# Side-chain swaps in a minibinder against a bacterial DUF4442 protein

A lone lysine stands near one end of a helical stretch, rich in leucine, valine and alanine, in the target, a bacterial DUF4442 domain-containing protein. The binder is a 64-residue minibinder with two helices. Every structure, gain, loss and neutral result described here is computed rather than measured.

Target sequence: MRGTWGAGGRAHGRYDGRTMLALDLVERLRQVSPSAANALLTVAVKNIIPLSSVMGVRVEDASDARAQVSVPLKRRTRNHVGSVYLGVQVTVMELTMGVWLFRRFPPGRYLALVNELQVSFHAKAKGGVRAICEPPPEVFNTLDAALRQKGDKAREWIPVRLEDFEGTHIADARFLAVLKKA

Starting binder: GLGADIWEISRKAHATVRREAIERARKAIAAGKDPKEAIKKARKELDIVKDVFTPFIERFENNN

Computed backbone of the complex, before any changes:
């Protein structure tokens, strides 16, 4: 399954002017309050991807090096044995990769697809979970270099880890992101 | 959708920035900085929030 964060393609009108304005405001607001900026970004994510609203996502960090998004354990996010549903775990990891990627390669200027994902699960998600995307610098540098010169497409694996709210390591993922200029 | 949430977000952002600006000013004064300069910086931070949200909210109101 392909996930796309910020795919504008020939349908650039899919992001209306209010959404693009809100994303620009996030970065201005970040200069005075990272927590307020993350709250605005949470609203933007929920409007772009309605499933994230159903899941109860919250952007906790979107700094220069790191993106972090959480989901609670709720009736709507749990499986038949009381753990966070596997699909929700994968989705929050993908959204977190998207927050990291979006801040560096904005969807109005770039198209992004995920061609492949790989996930390993290490423990049950018996409580709320938090996805963390903090790739090594070469991930950004490789993508940026390919896109600056004359890339048909830039490709790179972006790692994300999942923890519960107590810091227990739940899962690791990597997403093969493919980007090009819009 | 986003328009309905923006009024709540604006209110929360103003409250958050005010709380953080006051705390930063308190810490600066406790660390020996000039109280008048600490308060001036706090007011500037609050003015930035107003400048960020005012034109955005006006666009949502005008588009109704």
């Amino acid at each position: 399954m392909r996930g796309t964060w910020g795919a504008g393609g020939r349908a650039h009108g899919r992001y209306d002017g209010r959404t693009m304005l809100a994303l620009d405001l996030v970065e201005r607001l970040r200069q005075v309050s990272p927590s307020a900026a993350n709250a605005l970004l949470t609203v933007a994510v929920k409007n772009i991807i309605p499933l994230s609203s159903v899941m109860g996502v919250r952007v906790e960090d979107a700094s220069d090096a790191r993106a972090q998004v959480s989901v609670p354990l709720k009736r709507r996010t749990r499986n038949h044995v009381g753990s966070v549903y596997l699909g929700v775990q994968v989705t929050v990891m993908e959204l977190t990769m998207g927050v990291w990627l979006f801040r560096r390669f904005p969807p109005g200027r770039y198209l992004a697809l995920v061609n492949e994902l790989q996930v390993s699960f290490h423990a049950k998600a018996k409580g709320g979970v938090r996805a963390i995307c903090e790739p090594p610098p070469e991930v950004f540098n490789t993508l940026d270099a390919a896109l600056r010169q004359k890339g048909d497409k830039a490709r790179e694996w972006i790692p994300v880890r999942l923890e519960d709210f107590e810091g227990t390591h739940i899962a690791d993922a990597r997403f093969l992101a493919v980007l090009k200029k819009a | 959708g986003l328009g309905a949430d923006i009024w709540e977000i604006s209110r929360k952002a103003h409250a958050t920035v005010r709380r953080e600006a006051i705390e930063r000013a308190r810490k600066a004064i406790a660390a020996g900085k000039d109280p008048k300069e600490a308060i001036k910086k706090a007011r500037k931070e609050l003015d930035i929030v107003k400048d960020v949200f005012t034109p955005f909210i006006e666009r949502f109101e005008n588009n109704n």

Each variant is made from, and compared with, the template, meaning the best design so far. All swaps are in the binder.

## 1. Leu2 to Arg and Phe56 to Gly

Leu2, in the opening loop, becomes Arg, and Phe56, in helix 2, becomes Gly. The starting binder has no reliable placement on the target, so neither has assignable contacts. Predicted engagement of the target wanes, and both swaps are dropped. The variant is also unplaced. Glycine removes a large nonpolar surface and may loosen the helix, but the two effects cannot be separated.

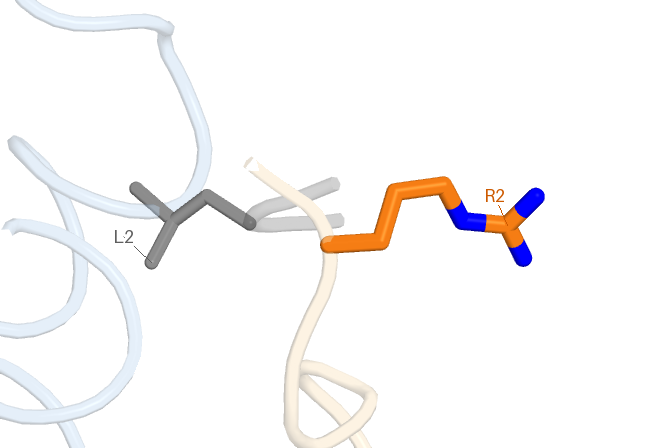
Leu2 to Arg, with the old binder overlaid on the new pose and no target residue near enough to draw; close-ups show old side chains gray, new ones orange and target residues blue. Each close-up shows one of several predicted models, with close polar atoms joined by dashes; the discussion ignores those that don't recur across predictions.

## 2. Ala13 to Met and Glu20 to Tyr

Ala13 to Met and Glu20 to Tyr enlarge two helix 1 residues whose partners are unknown. This form is predicted to grip the target less tightly and is set aside. Its position remains uncertain, so contacts cannot explain the decline.

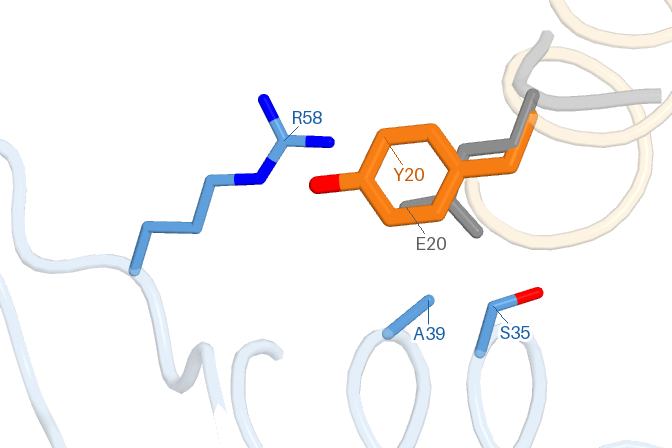
Glu20 to Tyr with target Ser35, Ala39 and Arg58, the old binder overlaid on the new pose.

## 3. Ile48 to Trp

Ile48, in helix 2 and without defined contacts, becomes Trp. The computed outcome for engagement is a loss, and the template stands. No dependable pose emerges, though the broad indole ring may be too bulky here.

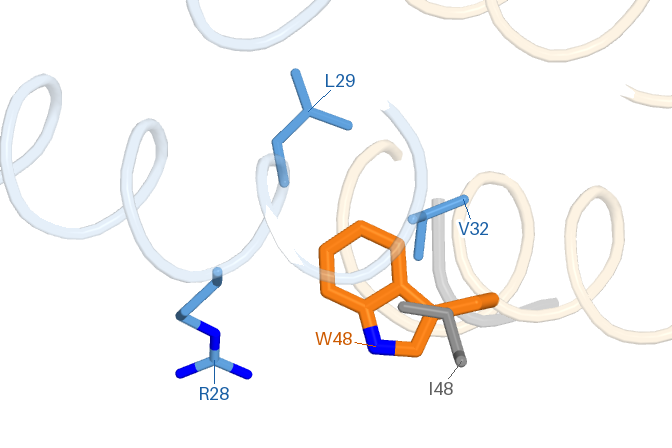
Ile48 to Trp with target Arg28, Leu29 and Val32.

## 4. Phe53 to Ile

Phe53 to Ile replaces a helix 2 aromatic ring, its partners unresolved, with a branched aliphatic group. Modelled engagement weakens, so Phe53 stays. The complex is still ill-defined, but the result suggests that hydrophobicity alone is insufficient at this position.

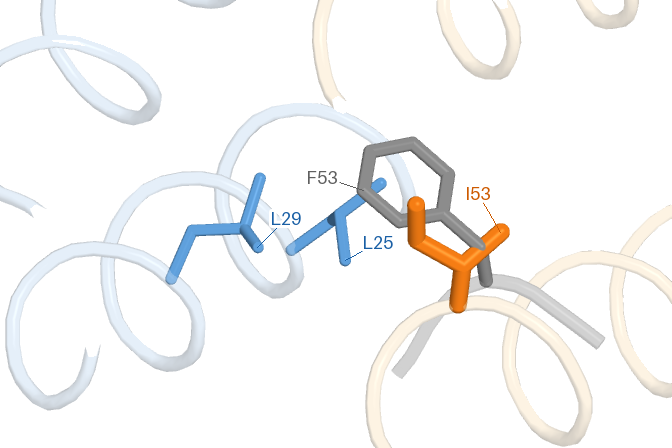
Phe53 to Ile with target Leu25 and Leu29.

## 5. Phe60 to Gln

Phe60, late in helix 2 and likewise without assigned partners, becomes Gln. The Gln60 form is expected to hold the target less tightly and is not kept. It cannot be placed reliably either; a polar amide may be a poor substitute for a nonpolar ring.

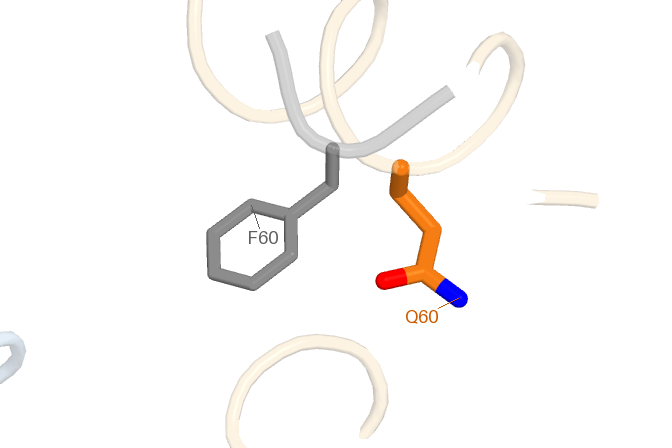
Phe60 to Gln, the old binder overlaid on the new pose, with no target residue in drawing range.

## 6. Ala13 to Glu and Phe53 to Tyr

Ala13 to Glu adds a charge and Phe53 to Tyr a hydroxyl, both where contacts are undetermined. The predicted result is a loss of engagement, leaving the template unchanged. The pose stays unsettled. Both positions may prefer their original shape and nonpolar character, although neither swap is tested alone.

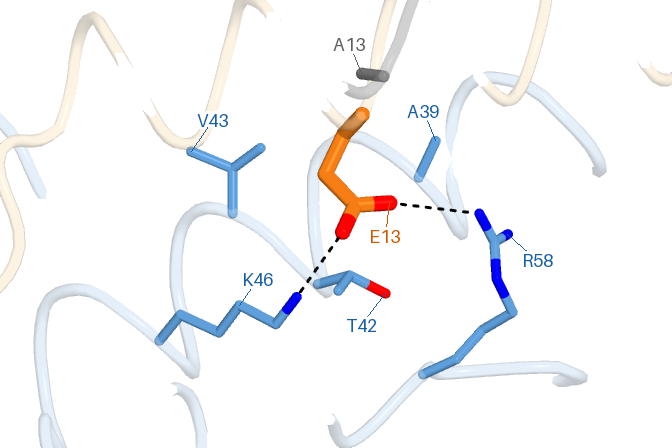
Ala13 to Glu with target Ala39, Thr42, Val43, Lys46 and Arg58, the old binder overlaid on the new pose.

## 7. Val49 to Trp

Val49, in helix 2 with no established partner, becomes Trp. Computed engagement declines, and Val49 is retained. Crowding is plausible, but there is no trustworthy pose to confirm it.

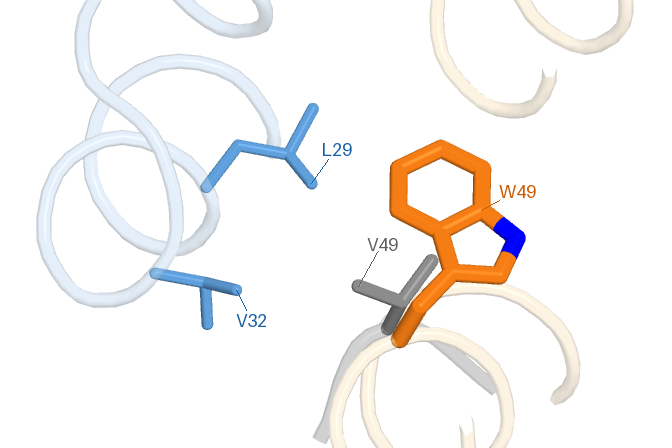
Val49 to Trp with target Leu29 and Val32.

## 8. Leu2 to Phe

Leu2 to Phe puts a ring in the opening loop, where the leucine's contacts are unknown. This form is predicted to grip about as tightly as the template, which stays. The ring does not settle the binder's placement.

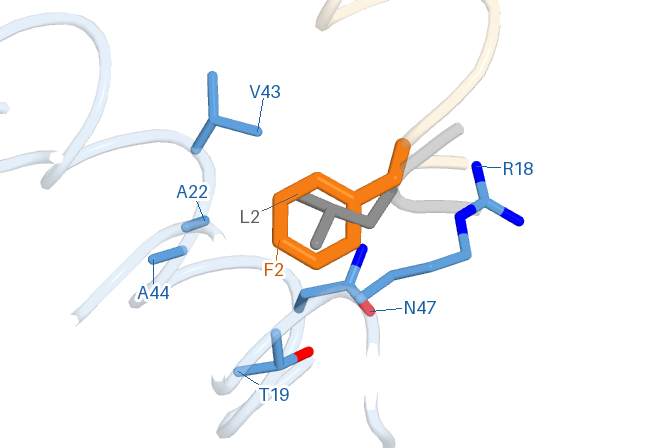
Leu2 to Phe with target Arg18, Thr19, Ala22, Val43, Ala44 and Asn47.

## 9. Pro55 to Glu

Pro55, inside helix 2 and without assignable contacts, becomes Glu. The outcome for predicted engagement is a large improvement, and this variant becomes the template. The binder now has a well-defined pose, with Glu55 resting against target Leu25. Proline lacks the backbone amide hydrogen that helical hydrogen bonding needs, so its removal probably lets helix 2 present a more regular face.

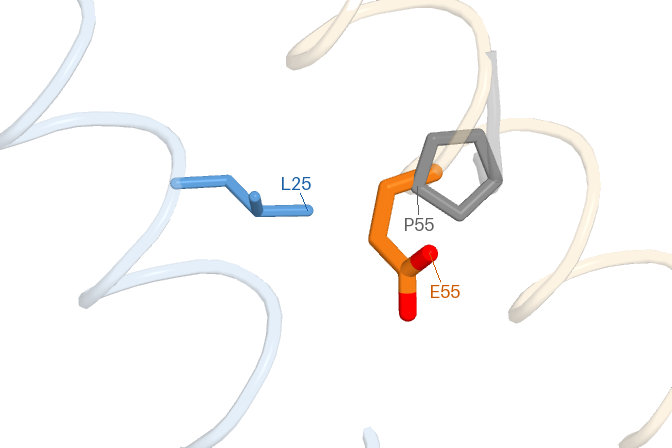
Pro55 to Glu with target Leu25, the old binder overlaid on the new pose.

## 10. Val17 to Ala

Val17 of helix 1, which lies against target Val32, becomes Ala. Modelled engagement intensifies, and Ala17 joins the template. The alanine only grazes target Leu29, Val32, Ser33 and Ala36. Elsewhere, binder Ala13 now meets target Ala36, binder Val49 meets target Val32, and binder Asp5 forms a salt bridge with target Lys46. The smaller, helix-favoring residue probably lets the surfaces settle closer together.

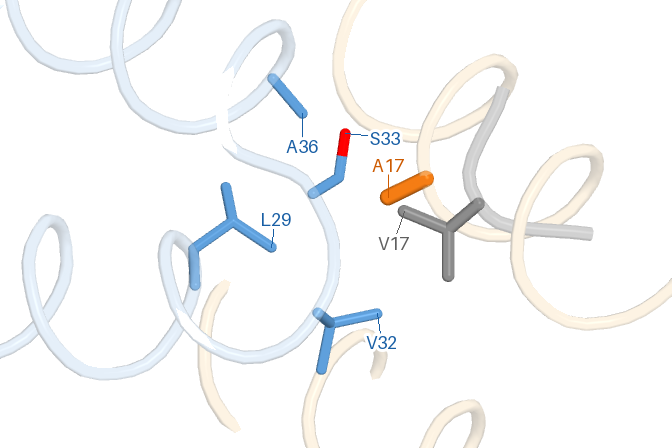
Val17 to Ala with target Leu29, Val32, Ser33 and Ala36.

## 11. Ala4 to Lys

Ala4, early in helix 1 and without lasting target contact, becomes Lys. The Lys4 form has roughly the same predicted grip and is not adopted. Lysine also finds no steady partner, consistent with a position outside the interface.

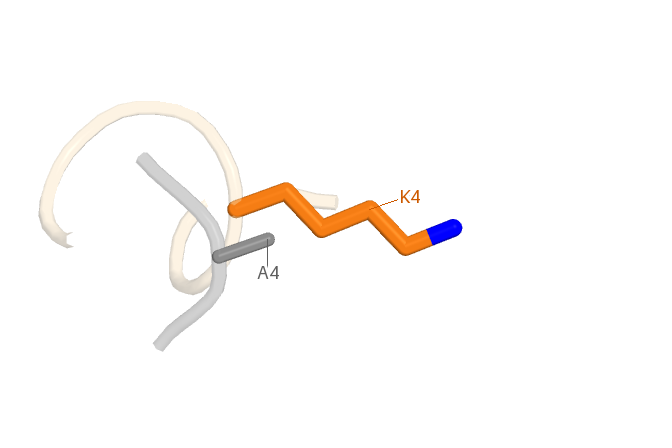
Ala4 to Lys, with no target residue near enough to draw.

## 12. Glu45 to Pro

Glu45, which leans on target Val32 from helix 2, becomes Pro. The computed outcome is a large loss of engagement, so Glu45 stays. The binder can no longer be placed reliably. As at position 55, proline probably distorts the helix, disturbing more than a single contact.

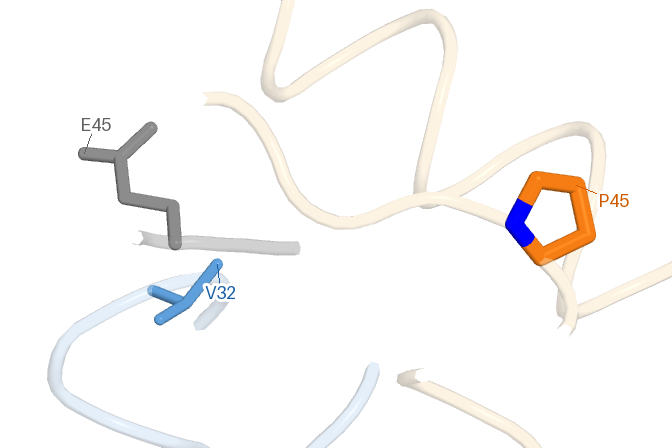
Glu45 to Pro with target Val32, the variant overlaid on the template's pose.

## 13. Glu55 to Arg

Glu55 to Arg reverses the charge of a residue lying against target Leu25. Predicted engagement persists essentially unchanged, and the template keeps Glu55. Arg55 still covers target Leu25 but sits near the like charge of target Arg28. Binder Asp51 gains a salt bridge to that arginine and binder Asn63 a hydrogen bond to target Arg18, while binder Arg59 loses its packing against target Leu21. These shifts may cancel. Tolerance of either charge suggests that variant 9 benefits mainly from removing proline.

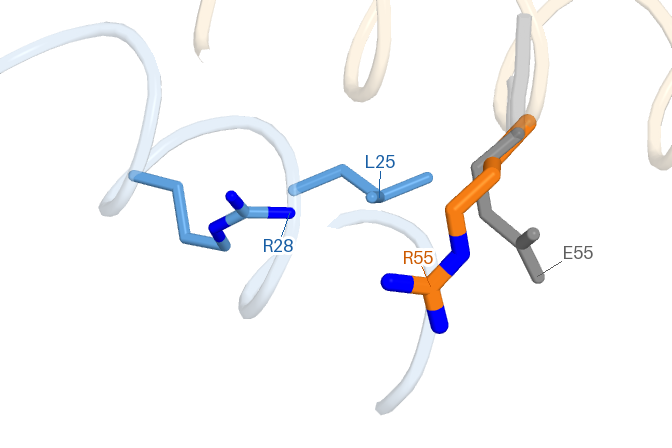
Glu55 to Arg with target Leu25 and Arg28.

## 14. Ile6 to Asp and Arg59 to Leu

Ile6 in helix 1 becomes Asp, and Arg59 in helix 2 becomes Leu. Ile6 touches target Val43. Arg59 lies along target Leu21 and Leu25, hydrogen-bonds to the Leu21 backbone and forms a salt bridge with target Asp24. The doubly swapped form is predicted to grip more tightly and becomes the template.

Asp6 keeps the Val43 contact while adding a salt bridge to target Lys46 and a hydrogen bond to target Asn47. Leu59 gives up the arginine's polar bonds and nestles against target Arg18, Leu21 and Ala22. Binder Glu55 gains a salt bridge to target Arg28, and binder Asn63 stops packing against target Arg18. The carboxylate appears suited to the site's polar edge and the leucine to its aliphatic surface, but neither can be credited alone.

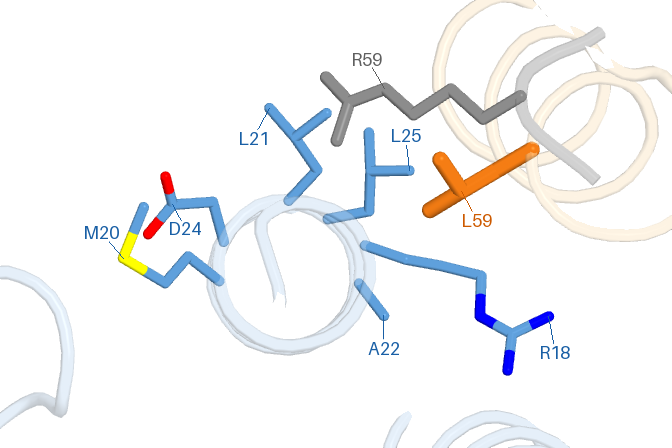
Arg59 to Leu with target Arg18, Met20, Leu21, Ala22, Asp24 and Leu25.

## 15. Gly1 to Ser and Asp51 to Asn

Terminal Gly1, which brushes target Asn47, becomes Ser, and Asp51 of helix 2, which brushes target Arg28, becomes Asn. The modelled outcome for engagement is no appreciable change, and neither swap is kept. Both contacts remain glancing, suggesting that these positions contribute little.

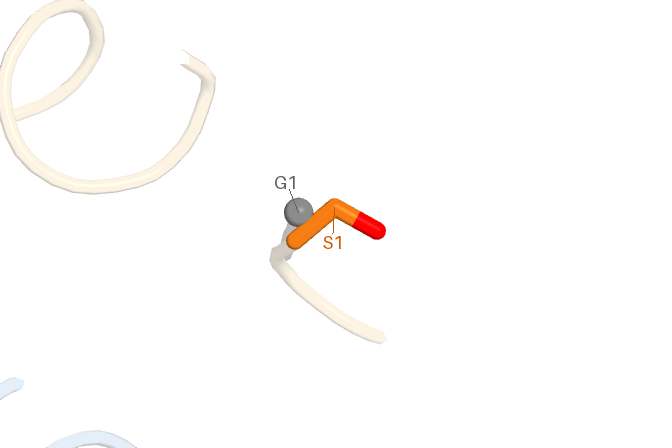
Gly1 to Ser, with no target residue in drawing range.

## 16. Asp51 to Leu

Asp51, in marginal contact with target Arg28, becomes Leu. Computed engagement holds about level, and the template is unchanged. Leu51 likewise only skims that arginine. Binder Val52 shifts from target Arg28 to Leu29, binder Glu55 loses its salt bridge to target Arg28, and binder Phe56 loses its packing against target Leu25. That salt bridge therefore seems dispensable, unless the repacking compensates.

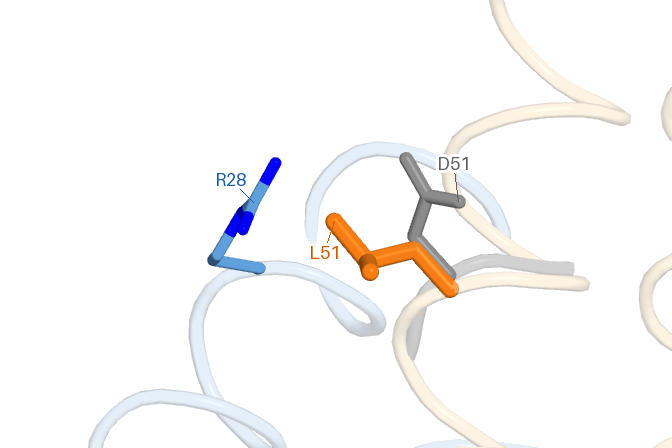
Asp51 to Leu with target Arg28.

## The best design and what the target favors

Variant 14 is the best design overall, with far better predicted engagement than the start. It carries Pro55 to Glu, Val17 to Ala, Ile6 to Asp and Arg59 to Leu.

Final binder: GLGADDWEISRKAHATARREAIERARKAIAAGKDPKEAIKKARKELDIVKDVFTEFIELFENNN

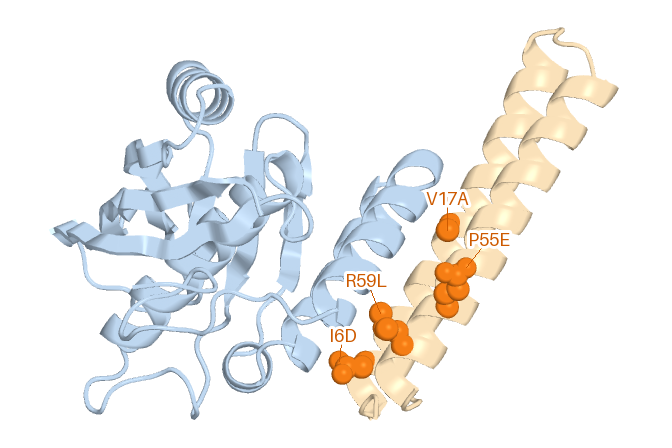
The final complex, with the target pale blue, the binder pale orange and side chains that differ from the start as orange spheres.

The predictions favor an unbroken helix 2 with a nonpolar face. Binder Phe53 covers target Leu29 and Leu40; Phe56 covers target Leu25, Leu40, Val43 and Ala44; and Phe60 reaches target Arg18, Ala22, Ala44, Asn47 and Ile48. Medium-sized aliphatic residues extend this face, with binder Val52 on target Leu25 and Arg28, and Leu59 on target Arg18, Leu21 and Ala22. Binder Ile48 and Val49 join Glu45 around target Val32.

On helix 1, they favor small residues at positions 13 and 17, near target Ala36, while binder Ile9 meets target Ala39 and Val43. Polar contacts border this core: binder Asp6 pairs with target Lys46 and Asn47, binder Glu20 hydrogen-bonds to target Ser33, and binder Arg24 to the backbone of target Val32.

Binder positions 1, 4 and 51 tolerate the swaps tried, and position 55 accepts a long side chain of either charge. The predictions argue most strongly against proline within helix 2. More tentatively, since those variants lack reliable poses, they disfavor tryptophan at 48 or 49 and replacement of the interface phenylalanines.